Scientist: How does a small helical binder hold on to a surface where aromatic rings and flat stretches of helix lie among charged side chains? It has to cover nonpolar patches without stranding polar groups away from water. The target is a type-2 restriction enzyme from Methanobrevibacter.

Target sequence: MVNYKKLGYGNIDEYNLDFLDTLLKTNRTYDFFVDWNKIFDKLEKNVVEINILNSLSKISPNNIEDKFREILTKYPECVPLLPLILAIRDKNIEVFDAEKKTSKNINFSIGRFEIDEVITFSKNTGLLNLFTEIDDLYSYLTGTEVGLDTNARKNRSGHIFEGIVKEFLEETIKSKPDYILKVEDSSISLGRVKRFDFVLYKDKKPKFLFECNFYNSTGSKPIETANAYIDLQHKIETTDMTFIWITDGIGWKKMFSTLKSASKSIEYVLNFNMLKNKIDSIL

Starting minibinder, 66 residues: MFNRFNIFQLMLDNPEFAERAYEYLARQLEEGRVDLSVADGFDDDELVIFGFLLGILKARLVRAQV

A model of the two together, with the target as the first chain:
Amino acid sequence: MVNYKKLGYGNIDEYNLDFLDTLLKTNRTYDFFVDWNKIFDKLEKNVVEINILNSLSKISPNNIEDKFREILTKYPECVPLLPLILAIRDKNIEVFDAEKKTSKNINFSIGRFEIDEVITFSKNTGLLNLFTEIDDLYSYLTGTEVGLDTNARKNRSGHIFEGIVKEFLEETIKSKPDYILKVEDSSISLGRVKRFDFVLYKDKKPKFLFECNFYNSTGSKPIETANAYIDLQHKIETTDMTFIWITDGIGWKKMFSTLKSASKSIEYVLNFNMLKNKIDSIL
Amino acid sequence: MFNRFNIFQLMLDNPEFAERAYEYLARQLEEGRVDLSVADGFDDDELVIFGFLLGILKARLVRAQV
Repeated sequence: MVNYKKLGYGNIDEYNLDFLDTLLKTNRTYDFFVDWNKIFDKLEKNVVEINILNSLSKISPNNIEDKFREILTKYPECVPLLPLILAIRDKNIEVFDAEKKTSKNINFSIGRFEIDEVITFSKNTGLLNLFTEIDDLYSYLTGTEVGLDTNARKNRSGHIFEGIVKEFLEETIKSKPDYILKVEDSSISLGRVKRFDFVLYKDKKPKFLFECNFYNSTGSKPIETANAYIDLQHKIETTDMTFIWITDGIGWKKMFSTLKSASKSIEYVLNFNMLKNKIDSIL
Repeated sequence: MFNRFNIFQLMLDNPEFAERAYEYLARQLEEGRVDLSVADGFDDDELVIFGFLLGILKARLVRAQV
């Protein structure tokens, strides 16, 4: 049965009402996708360098290369920002030299970059020309950070909701040095190898096992998943580990009888709102 | 390879989508909310463009309030 007392509810009906009332209508609100504070804090730390680079938008095309060299020579702290303008977060970029039929790395880190290589890279990639087309480099870089996050989450997790849960769990354990999060962990055996969406290790031992999913509509998949997780709960009960099912989406309003039945056998079933507000009571 | 991460070129390759996304996001931010459920059917390029425009418009809005 869902442990509604551990979650701070007076009875199962209070738990059920809060679950239904706080379901996400979509997993794509910008408040869930984008950690605005983290992005703005990152960009604000570099606002002087961003403004120095933005001055290039005022330079004529005939003079921009010479001015660019002058800026990077005088302000080398601008160099690590250059890959981000091309939507590249790595500061060590592998490029293929078609003439020599070999690859080389161009480093953009302070103390490692070679200015002639950076300028050649900027000319060949069109980065140097982008400065003449960007009036507001700060807003451009904010957009680039948000665009990279949305694309990376989709391509890595296969589900946006899983990415949101991952980032929340990572933030939660930053203040908890005895916890480590592993993603898509296949090292857990419950008679046979089982992959979990997330595993929290406490003191180097697996402690919390997570599965997460998001359902906007009705279908057979949520029913199959609920039944599979009842069996999973029973296997995990024989161990010192704890199973946590994180599930959300407005599809559960029409399928709540299925979820309610599963909640009779599963100790922790949380939507994202419950995860945010209650996870510290479980850990 | 670098062209896929040049978001300015990506918008130039998808001009009708970029225009519709901009108009949608600008209107939603004026109303004080953004409904991202419209993105459920977007492909990878459309998601990058949509997130990019959201970030630009949000940054402009925050600075206009200061």

Colleague: Every structure and binding effect discussed here is computed, not measured.

Scientist: The first trial is F52L, in the binder's fourth helix. What happens?

Colleague: It is predicted to be deleterious, so the start remains the running best. Phe52 lies against the target's Tyr140, Gly143 and Thr144, whereas the leucine variant cannot be placed reliably. A flat ring probably covers this patch better than a branched chain.

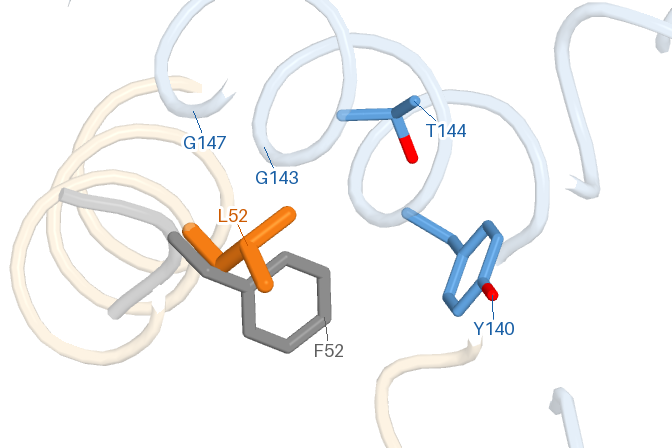
F52L near target Tyr140, Gly143 and Thr144, with the old side chain gray, the new one orange and target residues blue. The close-ups each come from a single predicted structure, whose polar contacts are dashed; the description keeps to bonds found in a majority of the models.

Scientist: What about I56Y, one turn along?

Colleague: It outperforms the start by a wide margin in silico and is carried forward. Ile56 touches target Ser139; Tyr56 reaches Tyr140 as well, suggesting that the ring extends the packing surface. Binder Arg60 also gains a salt bridge to target Asp136 and contact with Ser139, although polar links to the target's Arg28, Asn216 and Lys154 disappear.

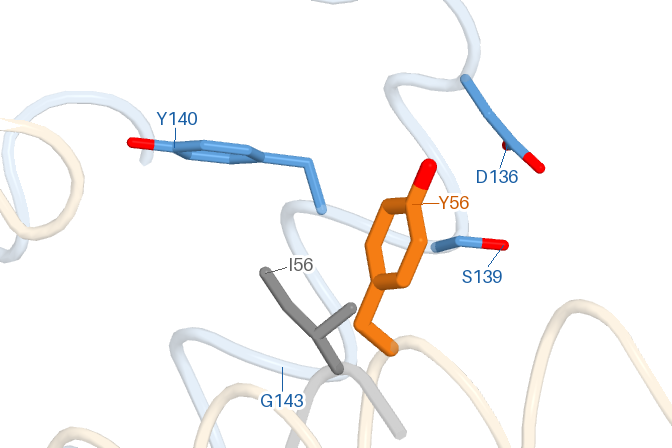
I56Y beside target Asp136, Ser139 and Tyr140.

Scientist: And L54V with G55W, in the same helix?

Colleague: That variant is far less likely to bind, by the model. Leu54 rests on target Trp36, and Gly55 just grazes the target helix around Thr142, Gly143 and Val146. With both replaced, no dependable arrangement emerges. Tryptophan may be too bulky here, but the pair does not isolate its effect.

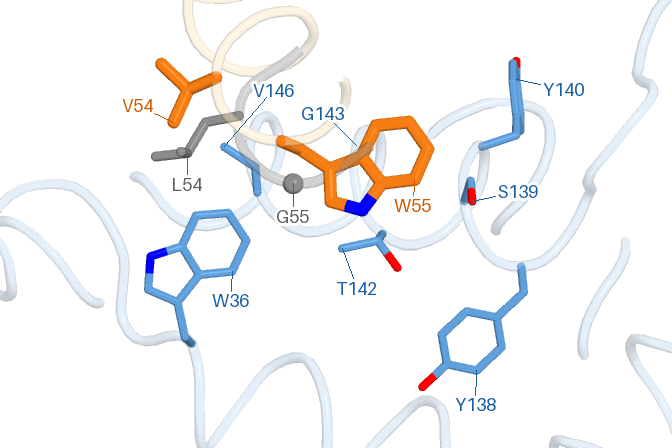
G55W and L54V among target Trp36, Thr142, Gly143 and Val146.

Scientist: How does F52Q fare?

Colleague: It is predicted to impair binding severely. The ring covering target Tyr140 and Gly143 is gone, and the binder's placement becomes uncertain. Since leucine also falls short, this position seems to need aromatic shape as well as nonpolar character.

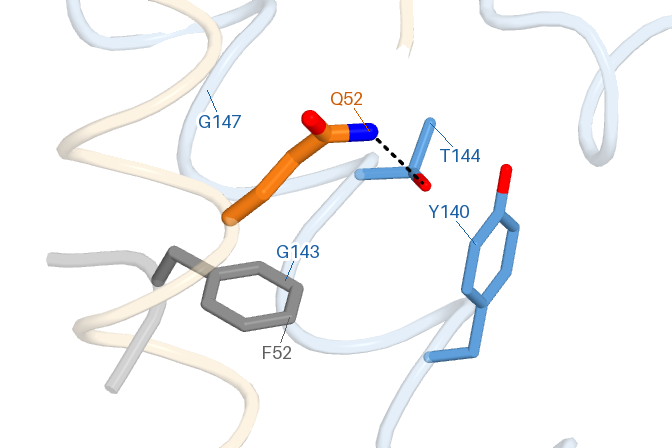
F52Q facing target Tyr140, Gly143 and Thr144.

Scientist: What follows from D40L in the third helix, with D44A in the fourth?

Colleague: The pair is predicted to be strongly deleterious, and yields no trustworthy complex. In the running best, Asp40 only brushes target Thr26 and Arg28, and Asp44 has no steady partner, so the contacts do not explain the loss.

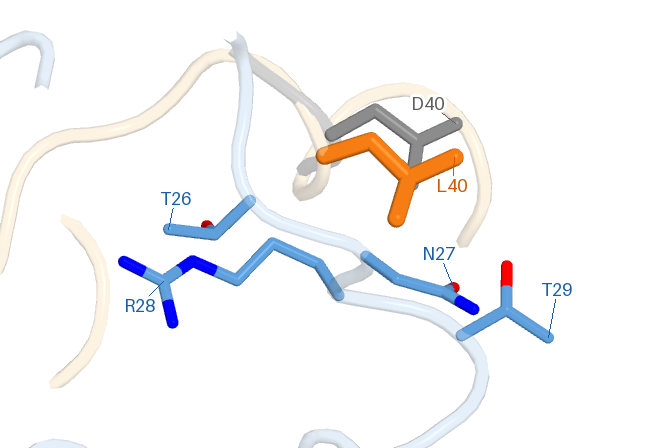
D40L, laid onto the earlier design's pose, near target Thr26 and Arg28.

Scientist: And R60Q, toward the end of the fourth helix?

Colleague: It is predicted to be neutral, and is not kept. Gln60 gives up arginine's salt bridge to target Asp136 and hardly meets Ser139. Meanwhile, binder Asp44 pairs with target Lys154, and binder Lys58 meets target Phe40. Either the original bridge matters little or these gains offset it.

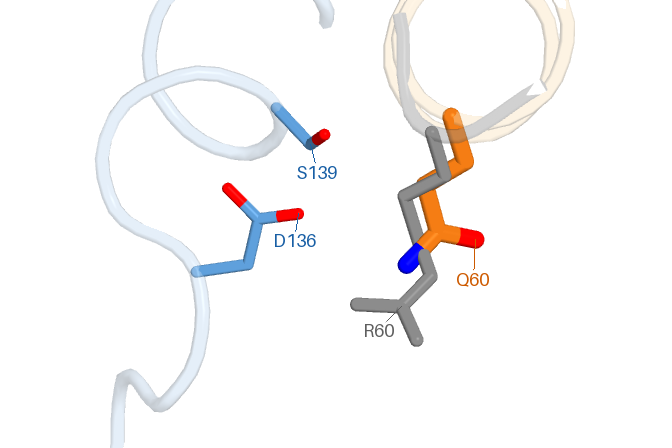
R60Q beside target Asp136 and Ser139.

Scientist: What does G55Q do by itself?

Colleague: It greatly underperforms the running best in silico, with no credible docked structure. Glycine lets the binder lie close to target Thr142, Gly143 and Val146. Lack of room would account for both this result and the tryptophan variant.

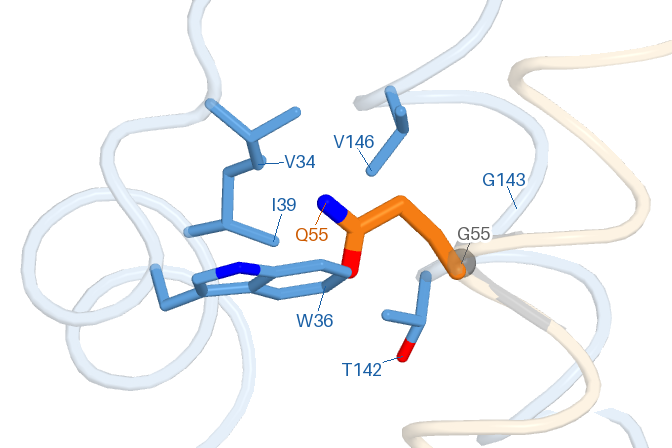
G55Q, laid onto the earlier design's pose, near target Trp36, Thr142 and Val146.

Scientist: Take F42M, in the loop before the fourth helix, and V48R, within that helix.

Colleague: Together they leave predicted binding about the same, and neither is retained. Position 42 trades a glancing contact with target Arg28 for one with Lys154. Val48 skims target Gly147, while the longer Arg48 lies against Asn151. The extra reach brings no evident net gain.

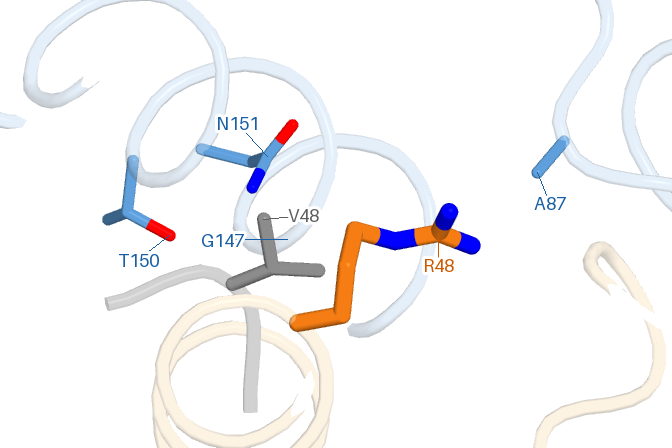
V48R near target Gly147, Thr150 and Asn151.

Scientist: And V48D with G51F, a turn apart in the fourth helix?

Colleague: They are predicted to improve binding, and both join Tyr56 in the running best. Gly51 scarcely meets the target, but Phe51 fits against its Phe32, Val146 and Thr150. Asp48 hydrogen-bonds to target Asn151. The binder shifts, and its Asp44 pairs with target Lys154. Filling a nonpolar gap and adding a polar link could both help, so neither replacement gets sole credit.

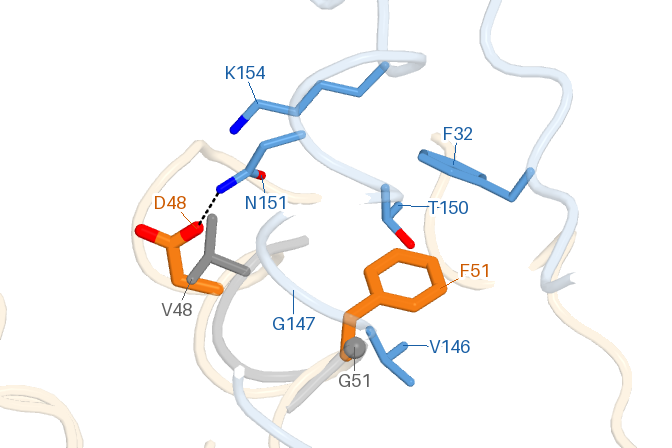
G51F and V48D with target Phe32, Val146, Thr150 and Asn151.

Scientist: What about R60Q together with R63Q, near the binder's C-terminus?

Colleague: The combination is predicted to be neutral, so the arginines stay. Both salt bridges to target Asp136 go, but Gln63 hydrogen-bonds to Asp136 and Ser139 and still touches Tyr138. Uncharged polar groups appear adequate at this edge.

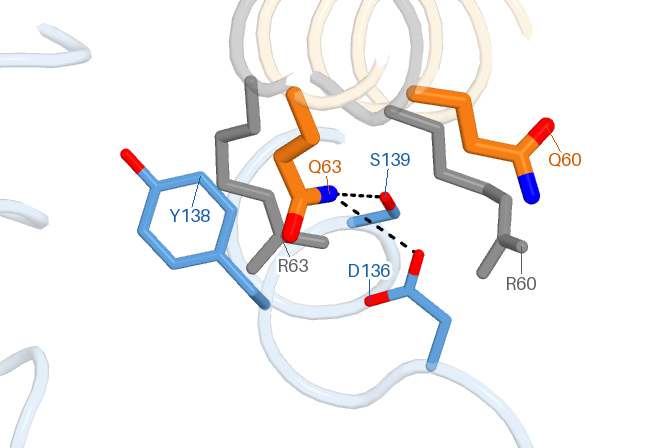
R63Q and R60Q beside target Asp136, Tyr138 and Ser139.

Scientist: How do D44E and K58I, both in the fourth helix, compare?

Colleague: They make the design much less likely to bind, by the model. Glu44 keeps the charge but loses aspartate's salt bridge to target Lys154. Ile58 contacts target Trp36 and Phe40, just as lysine does, and binder Ala39 leaves target Phe32. Either the acid's altered geometry or the loss of lysine's charge and flexibility could be responsible.

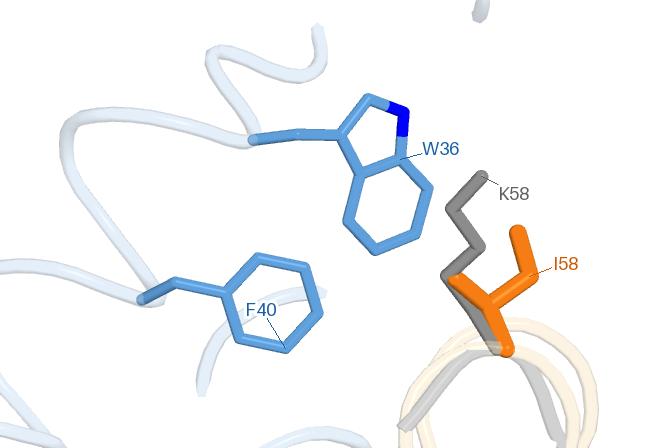
K58I against target Trp36 and Phe40.

Scientist: And L54K with A59T, along that same helix?

Colleague: These are predicted to be highly deleterious. Lys54 still meets target Trp36, while Thr59 keeps alanine's contacts with target Tyr138 and Ser139 and now hydrogen-bonds to Thr142. However, the binder shifts, losing some contacts with target Phe32 and Phe40. A charge at a nonpolar position, or added bulk in a tight one, may outweigh the new bond.

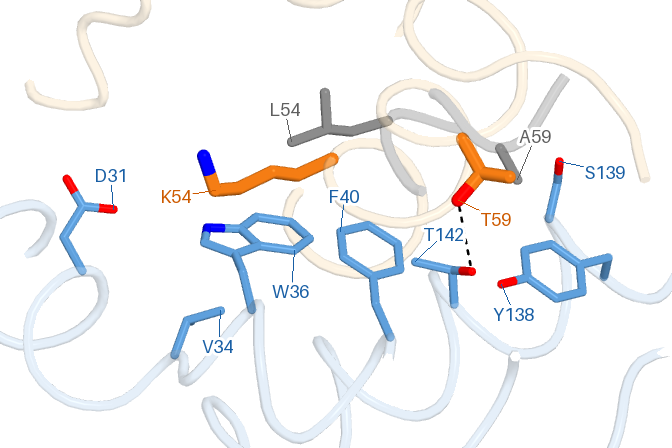
A59T and L54K near target Trp36, Tyr138, Ser139 and Thr142.

Scientist: What happens with F8Y in the first helix, plus R63Q?

Colleague: The variant matches the running best, roughly, in silico and is set aside. Tyr8 covers the same target residues as phenylalanine: Leu130, Glu133, Ile134 and Tyr140. Gln63 again supplies hydrogen bonds in place of a salt bridge. Binder Phe2 and Phe5 lose some packing, with no apparent net cost.

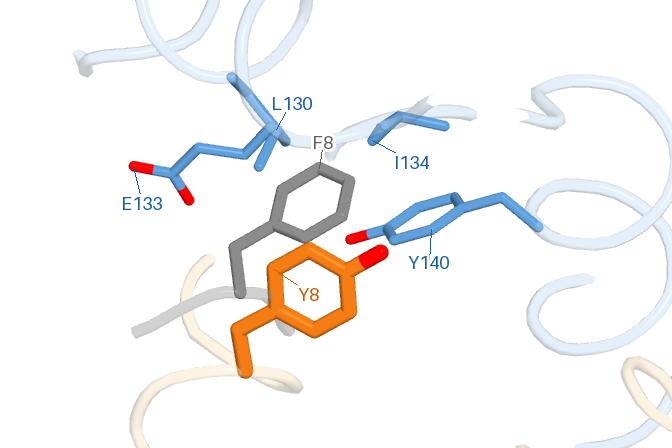
F8Y among target Leu130, Glu133, Ile134 and Tyr140.

Scientist: And D43Y, in the loop leading into the fourth helix?

Colleague: It is predicted to be neutral and is not adopted. Asp43 has no consistent partner, whereas Tyr43 reaches target Ile250 and Lys254. These lie outside the main site, where an added contact may be too exposed to contribute much.

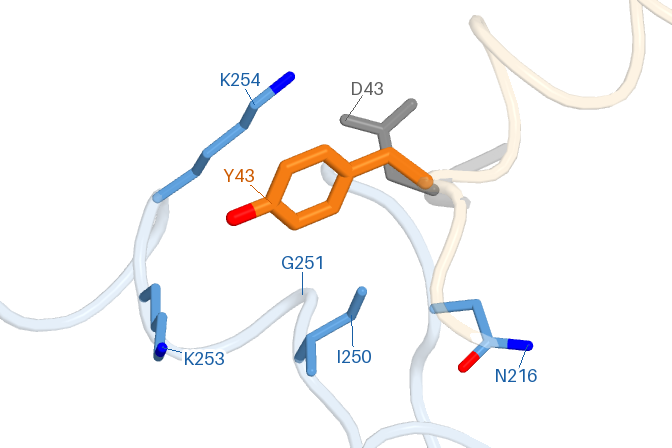
D43Y near target Ile250 and Lys254, with the old binder laid onto the new pose.

Scientist: What of F8K, combined with L36A in the third helix?

Colleague: That pair is predicted to impair binding. Lys8 keeps target Leu130 but loses the rest of the patch that phenylalanine covers. The binder shifts, and Ala36 meets target Tyr30 instead of leucine's partner, Phe32. Reduced nonpolar packing is a plausible cause at either position.

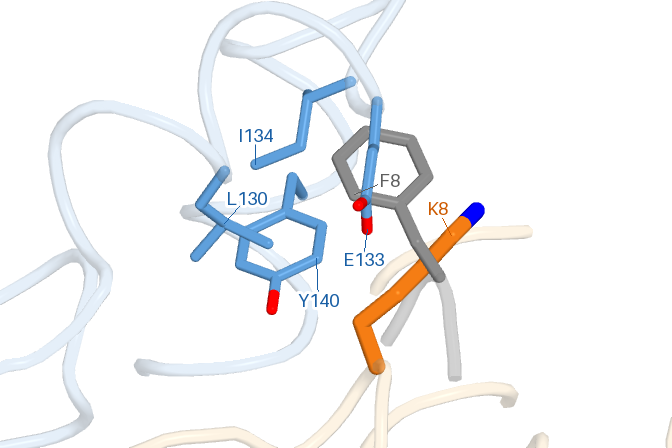
F8K with target Leu130, Glu133, Ile134 and Tyr140.

Scientist: How does L12R, in the first helix, turn out?

Colleague: It is predicted to be beneficial and is kept. Leu12 has no stable contact with the target, while Arg12 forms a salt bridge to its Glu133. The gain probably comes from matching an acid at the rim of the patch under binder Phe8. It holds even though binder Arg63 loses its bridge to target Asp136.

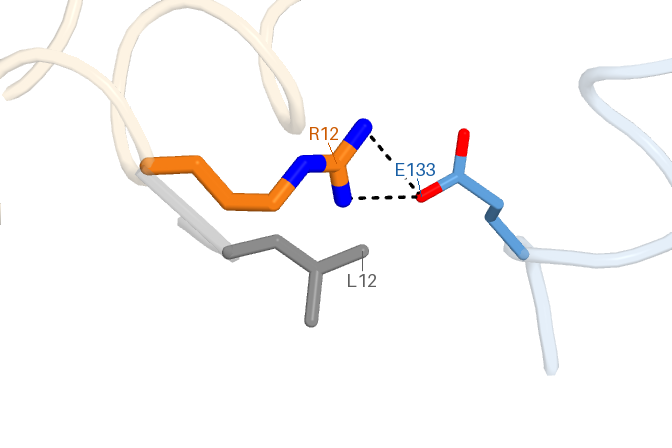
L12R beside target Glu133.

Scientist: Which design is best overall?

Colleague: The one carrying L12R, V48D, G51F and I56Y. By the model, it is far more likely to bind than the start, and its interface is predicted with confidence.

Final sequence: MFNRFNIFQLMRDNPEFAERAYEYLARQLEEGRVDLSVADGFDDDELDIFFFLLGYLKARLVRAQV

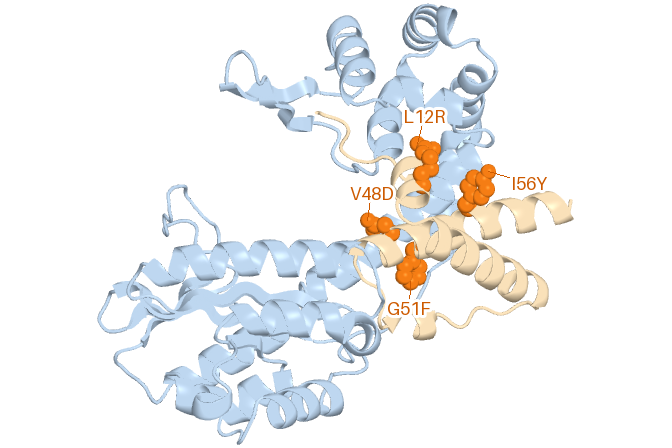
The whole final complex, with the target pale blue, the binder pale orange and side chains that differ from the start as orange spheres.

Scientist: So what does this target want from a binder?

Colleague: The predictions favor an aromatic face on the binder's fourth helix, with Phe52 and Tyr56 around target Tyr140. They also favor Phe51 against target Phe32 and Val146, and Asp48 toward target Asn151, though these are supported only as a pair. On the first helix, they favor Arg12 opposite target Glu133 and, less certainly, a ring at position 8. Binder positions 60 and 63 accept arginine or glutamine.

The clearest things to avoid are removing the binder's ring at 52 and adding bulk at Gly55. Paired replacements also suggest keeping its Leu36, Asp40, Asp44, Leu54, Lys58 and Ala59, without showing which matter individually. Overall, the predictions favor rings over the nonpolar patches, small residues where the helices come closest, and polar partners at the rim.